Researcher: The target is a YbaB/EbfC family nucleoid-associated protein from a Patescibacteria bacterium.

Target sequence: MLGKLKDMAAMRKQANDMKKTLAEEKVTGEAYHGKVRITMNGNQEIEDIDIDVEVLSAENKDTLEQEIKNAFQNATKEIQKVMARKIQSGELSLPF

Starting nanobody, numbered sequentially: EVQLVESGGGLVQAGGSLRLSCVASGITISNNLMAWYRQPPGNERDWVATIWGELILYADSVKGRFTVSRDNAKNTLYLQMNSLEPEDTATYYCWDFFRDIWGQGTLVTVSS

Modelled complex:
Amino acid sequence: MLGKLKDMAAMRKQANDMKKTLAEEKVTGEAYHGKVRITMNGNQEIEDIDIDVEVLSAENKDTLEQEIKNAFQNATKEIQKVMARKIQSGELSLPF
Amino acid sequence: EVQLVESGGGLVQAGGSLRLSCVASGITISNNLMAWYRQPPGNERDWVATIWGELILYADSVKGRFTVSRDNAKNTLYLQMNSLEPEDTATYYCWDFFRDIWGQGTLVTVSS
Repeated sequence: MLGKLKDMAAMRKQANDMKKTLAEEKVTGEAYHGKVRITMNGNQEIEDIDIDVEVLSAENKDTLEQEIKNAFQNATKEIQKVMARKIQSGELSLPF
Repeated sequence: EVQLVESGGGLVQAGGSLRLSCVASGITISNNLMAWYRQPPGNERDWVATIWGELILYADSVKGRFTVSRDNAKNTLYLQMNSLEPEDTATYYCWDFFRDIWGQGTLVTVSS
């Protein structure tokens, strides 16, 4: 009977409750030898971007743009692994 | 605009197979939490399967018979349904959890 929902309002509430739980989980993805750091929550939302000032220059623009993409990809992979581990262990319950 | 469109439903004999597709437009689904639901005639929507990154989960009623997969190049989610039974008769929907967007559904009818 898990995962049965009677109407769309009930499904929306269940999804919103899950989003609140996911927002409490956070990871940091890094790139550029640690000089670019992105903090991402369980809803895959960016909560912080931290870039060392030493890499902020016009000459470094293209490299920095790519390293930001890399940090984002790393954060995304990491949050998905963390959430999957918690769901599979039972530490985080699915509302499905 | 963002859309999910299901296709691949139809009439099939018990024991048969179908592959459903869910094509996304306006968003990239590769990182999304995506799910399949089904609604049997006159009943509530039931969860079928979820895919999120490497996490794949199935309802007990479909384990071993159904397989969810994703083709990122085509921005498409698939549901391979094998060993179909009459109780699998339903309209099948795909769902993007983070955006709370549903497709319009595709009807699967399994005859005995």

Modeller: None of these binders has been made or tested, and all structures and binding effects are predictions.

Researcher: What does F98Y do in the binder's CDR3?

Modeller: It is predicted to be strongly deleterious. F98 lies against the target's N43 and Q44, and its backbone hydrogen-bonds to K19. Tyrosine keeps K19 and N43 but loses Q44, while the binder's W52 loses its hold on Q44 and Q80. The added hydroxyl may unsettle this whole patch.

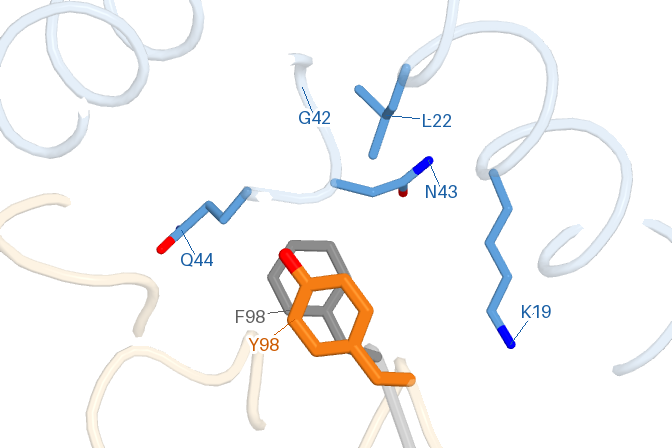
F98Y near target K19, N43 and Q44, with the old side chain gray, the new one orange and target residues blue. These views use one predicted model apiece and draw its polar contacts as dashes; some don't hold up in repeat predictions, and the text doesn't count them.

Researcher: And L57F, in CDR2?

Modeller: That mutant ranks far worse than the reference, our starting design. L57 only grazes the target's I87 and L94. With phenylalanine there is no reliable binding pose, so crowding by the ring is only a guess.

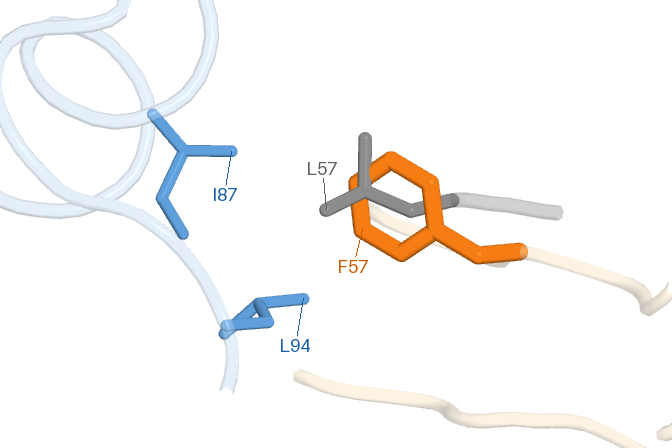
L57F beside target I87 and L94.

Researcher: What about L55E, in the same loop?

Modeller: A large predicted loss. L55 rests against A84, I87 and Q88 on a target helix. The glutamate mutant has no dependable placement, perhaps because a charge is costly to bury against this largely nonpolar surface.

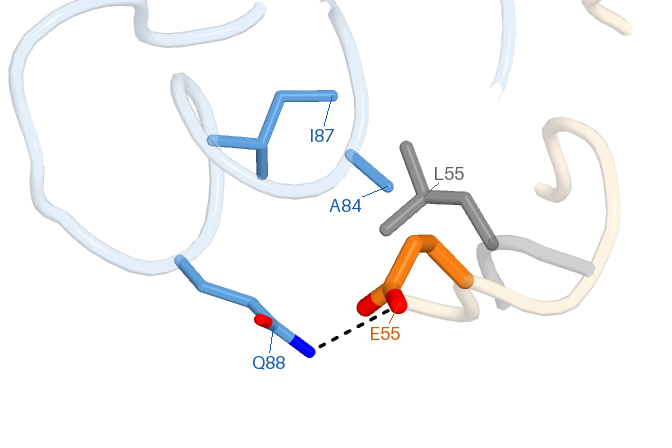
L55E with target A84, I87 and Q88.

Researcher: How does G53D fare, also in CDR2?

Modeller: It is predicted to destabilize the complex severely. G53 just brushes the target's Q80, and aspartate leaves the pose uncertain. There may be no room for a side chain, or the loop may need glycine's flexibility.

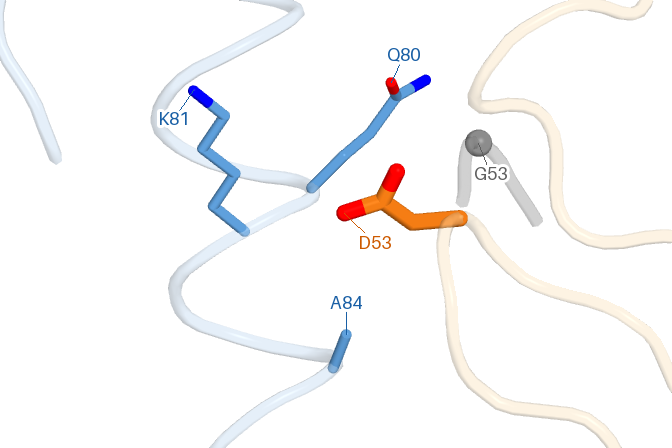
G53D near target Q80, K81 and A84.

Researcher: What happens with L55S?

Modeller: It ranks far worse, with no trustworthy pose. Serine is uncharged, so charge alone cannot explain both results here. Serine and glutamate each remove the hydrophobic bulk with which leucine covers the target's A84 and I87, the likelier common cause.

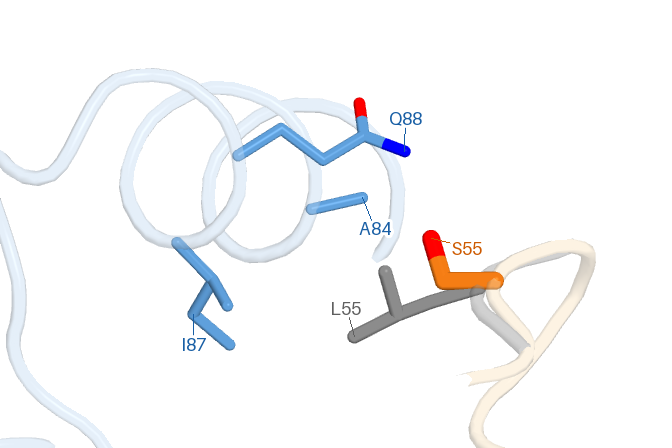
L55S laid onto the earlier design's pose, with target A84, I87 and Q88.

Researcher: And W52Y, one aromatic for another in CDR2?

Modeller: The predicted loss is large. W52 spans the target's L22, Q44, Q80, M83 and I87, and hydrogen-bonds to Q44. Tyrosine still bonds to Q44, touches Q80 and M83, and adds a hydrogen bond to the G42 backbone, but lets go of L22 and I87. The extra bond apparently cannot repay the lost hydrophobic coverage.

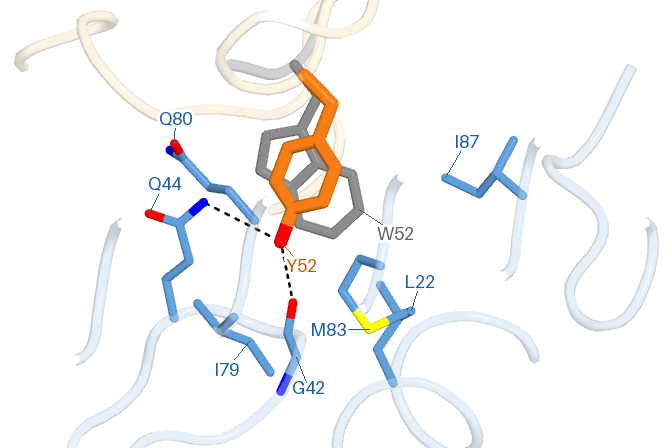
W52Y among target L22, G42, Q44, Q80, M83 and I87.

Researcher: In CDR3, what does F97T do?

Modeller: It is predicted to be highly deleterious. F97 nestles against A15, M18, K19 and L22 along a target helix. Threonine gives no settled pose, and is probably too small and polar to cover that face.

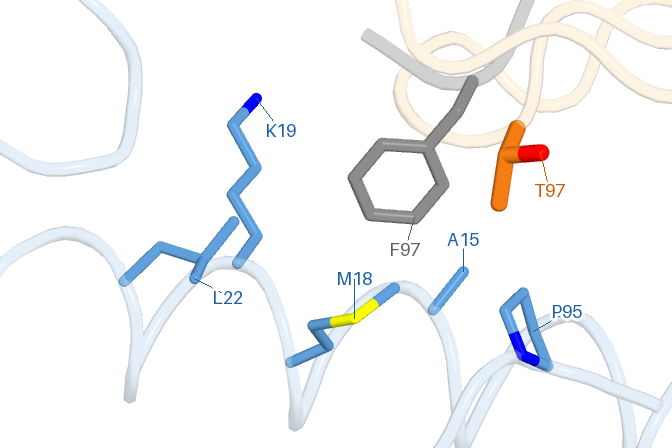
F97T with target A15, M18, K19 and L22.

Researcher: What about F98I?

Modeller: This mutant ranks far below the reference and cannot be placed with confidence. A flat ring may suit the amides of the target's N43 and Q44 better than a branched chain does, though tyrosine shows that a ring is not enough.

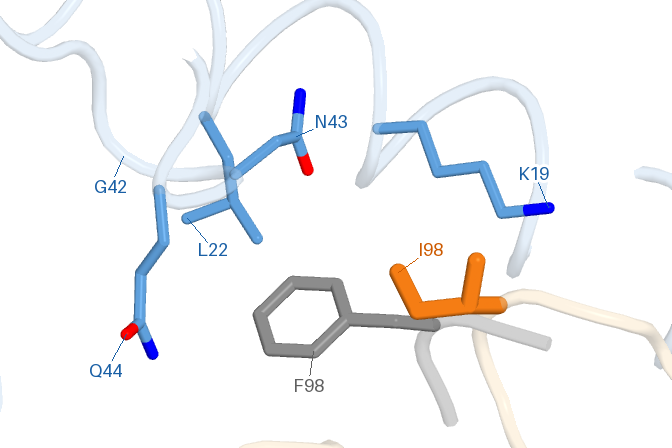
F98I near target K19, N43 and Q44.

Researcher: And D100G, further along CDR3?

Modeller: It is predicted to destabilize the complex greatly. D100 forms a salt bridge with the target's R12, whereas glycine makes no lasting contact. The binder's W52 also loses L22 and Q80, and L55 loses Q88, suggesting that the charge pair helps seat the whole nanobody.

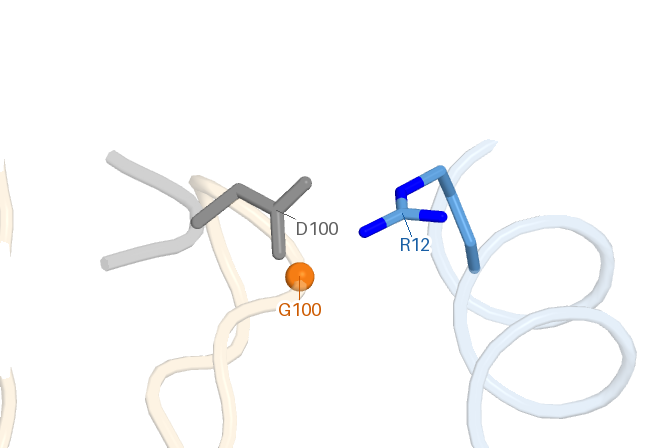
D100G beside target R12.

Researcher: How does F97L compare?

Modeller: It ranks far worse. Leucine keeps the target's A15 and M18 but no longer reaches K19 or L22. Hydrophobicity alone seems insufficient without the ring's reach along the helix.

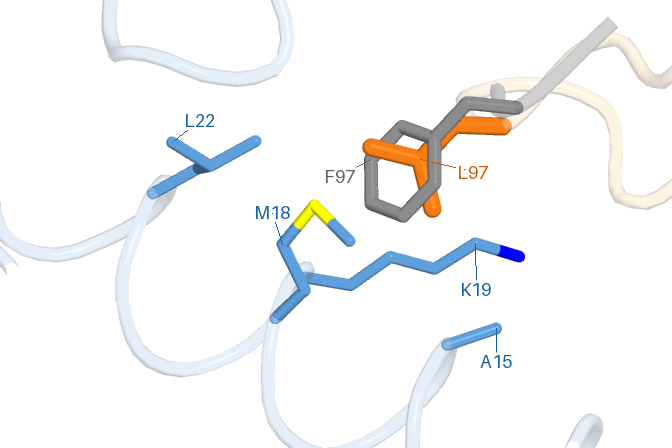
F97L with target A15, M18, K19 and L22.

Researcher: And F97I?

Modeller: A large predicted loss, with the pose unresolved. Isoleucine is smaller than phenylalanine and branches next to the backbone, so it plausibly cannot span the target's A15 to L22 either.

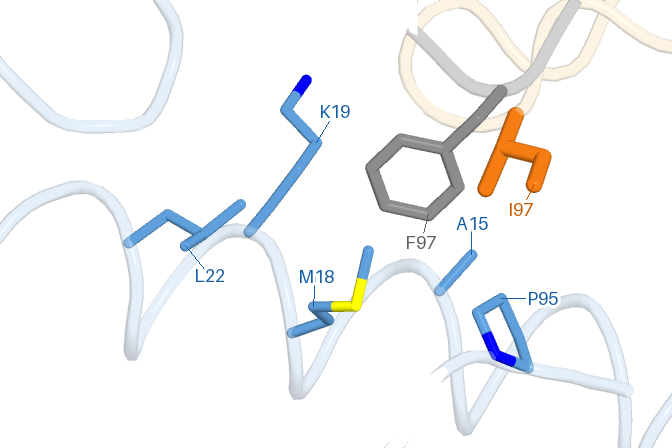
F97I with target A15, M18, K19 and L22.

Researcher: What about F97W?

Modeller: Tryptophan is predicted to be strongly deleterious, and yields no credible pose. Since both smaller and larger side chains lose, I infer that this site closely matches phenylalanine's size and shape.

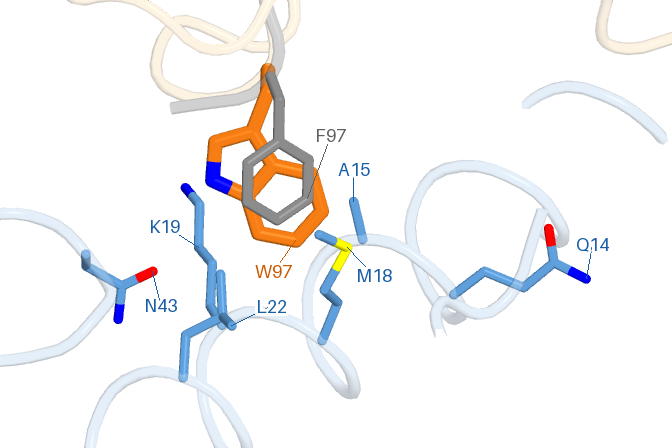
F97W among target A15, M18, K19, L22 and N43.

Researcher: What does F98M do?

Modeller: It ranks far worse, and its placement is unreliable. Methionine is hydrophobic and flexible but, like isoleucine, offers no flat face to the target's N43 and Q44, which may be the problem.

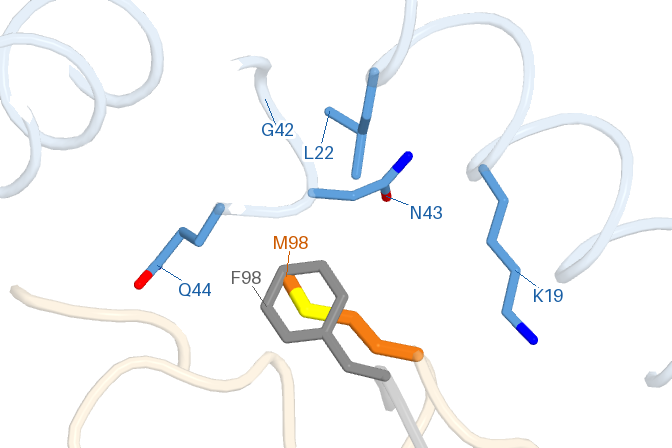
F98M near target K19, N43 and Q44.

Researcher: How about D100Y?

Modeller: The complex is predicted to be greatly destabilized. No convincing pose emerges, but tyrosine cannot form aspartate's salt bridge with the target's R12. As with glycine, the missing negative charge is a likely contributor.

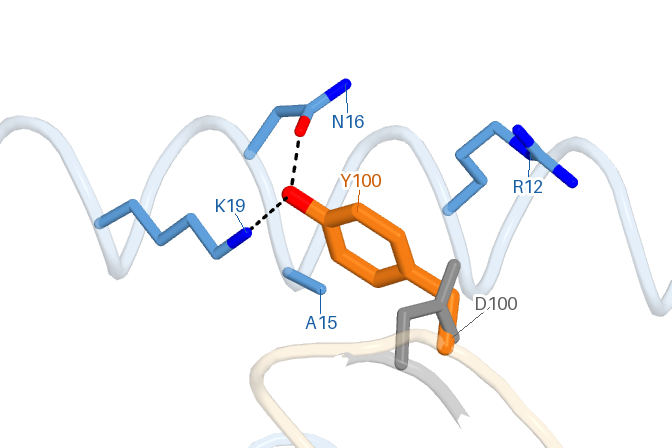
D100Y with target R12, A15, N16 and K19.

Researcher: And L57I, in CDR2?

Modeller: It ranks worse. Leucine lightly touches the target's I87 and L94, while isoleucine sits more firmly against L94 alone. These contacts do not explain the loss.

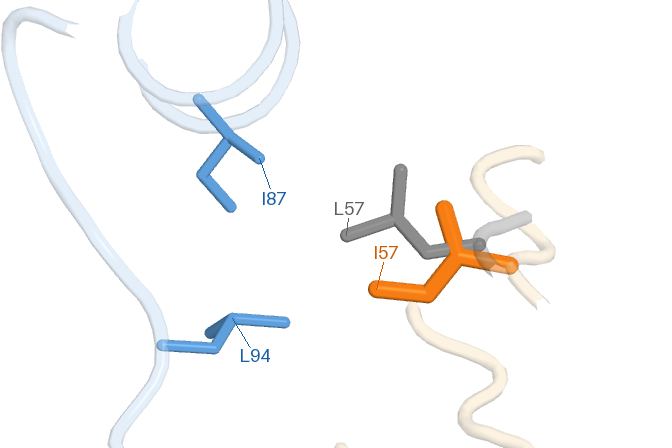
L57I beside target I87 and L94.

Researcher: What happens with D100E?

Modeller: It is predicted to be beneficial, and this mutant becomes the reference. Aspartate pairs only with the target's R12, while glutamate forms salt bridges with both R12 and K19. The extra methylene presumably lets the same charge reach further along this basic stretch of helix.

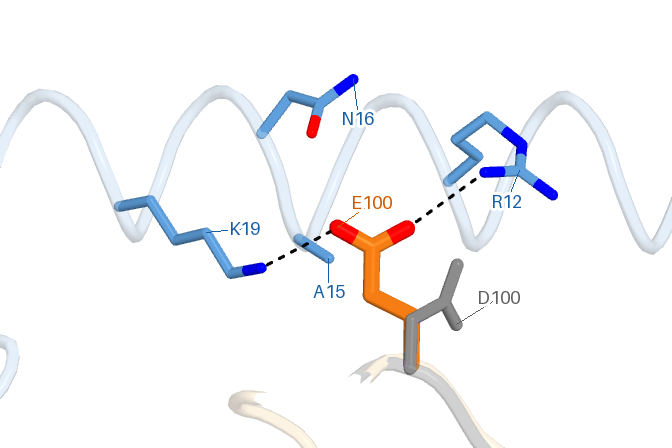
D100E with target R12, A15, N16 and K19.

Researcher: On that background, what does F98W do?

Modeller: It is predicted to stabilize the complex, so the reference now carries both changes. Tryptophan keeps the backbone bond to the target's K19 and the contacts with N43 and Q44, and adds a hydrogen bond to N43. Elsewhere, the binder's N31 gains a hydrogen bond to Q80, T50 gains one to the F96 backbone, and W95 meets M11. E100 now pairs with K19 alone. The indole may offer both a broad face and a well-placed donor, where tyrosine's hydroxyl points elsewhere.

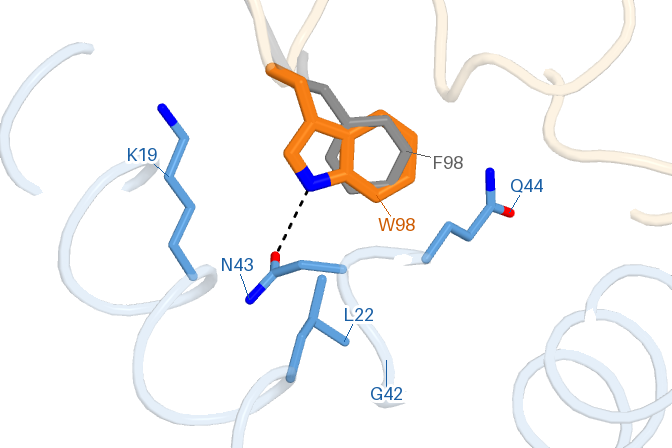
F98W near target K19, N43 and Q44.

Researcher: And E100T?

Modeller: It ranks worse, so glutamate stays. Threonine touches and hydrogen-bonds to the target's R12 but gives up the K19 salt bridge. The binder's W98 gains contact with L22 yet loses its bond to N43, and T50 trades its bond to F96 for simple contact. A neutral hydrogen bond seems a poor substitute for the charge pair.

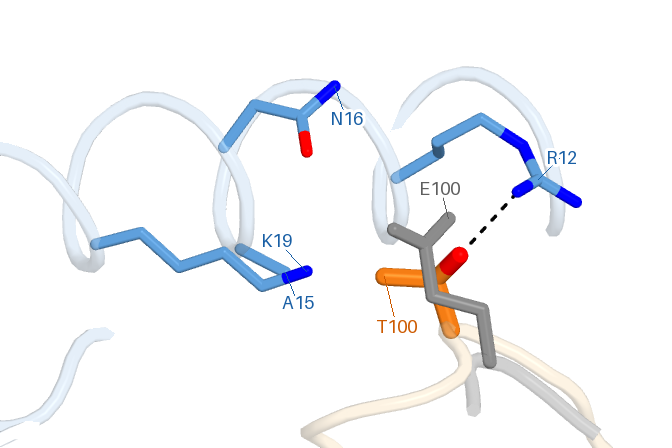
E100T with target R12, A15, N16 and K19.

Researcher: Which design is best overall?

Modeller: The one carrying D100E and F98W, which ranks far better than the start and has a confidently predicted interface.

Final sequence: EVQLVESGGGLVQAGGSLRLSCVASGITISNNLMAWYRQPPGNERDWVATIWGELILYADSVKGRFTVSRDNAKNTLYLQMNSLEPEDTATYYCWDFWREIWGQGTLVTVSS

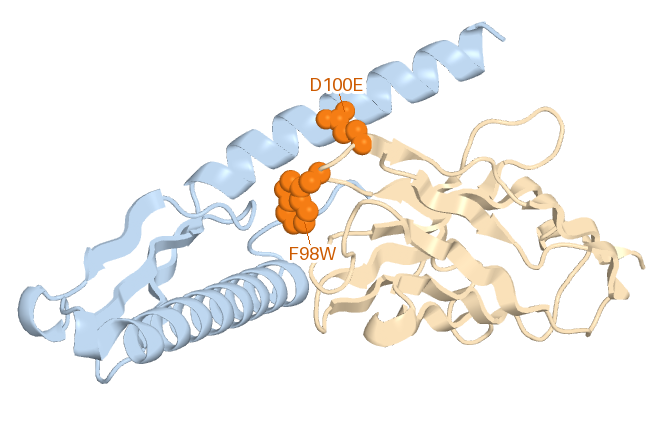
The final complex, with the target pale blue, the binder pale orange and the changed side chains as orange spheres.

Researcher: So what does this target want from a binder?

Modeller: The predictions favor closely fitted hydrophobic side chains supported by specific polar contacts. In CDR3, that means phenylalanine at 97 against the target's A15, M18, K19 and L22, tryptophan at 98 against N43 and Q44, and an acid at 100, preferably glutamate, facing the R12 and K19 stretch. In CDR2, they favor tryptophan at 52, reaching L22, M83 and I87, and leucine at 55, covering A84 and I87.

The binder's N31 adds hydrogen bonds to the target's Q44 and Q80, L33 and W47 meet F96, and Y37, W95 and W102 cover M11, though no mutant probes these positions.

The predictions argue against resizing 97, shrinking 52, making 55 polar or removing the charge at 100. They also disfavor tyrosine or aliphatic chains at 98, aspartate at 53, and phenylalanine or isoleucine at 57, even though those last positions make only light contact.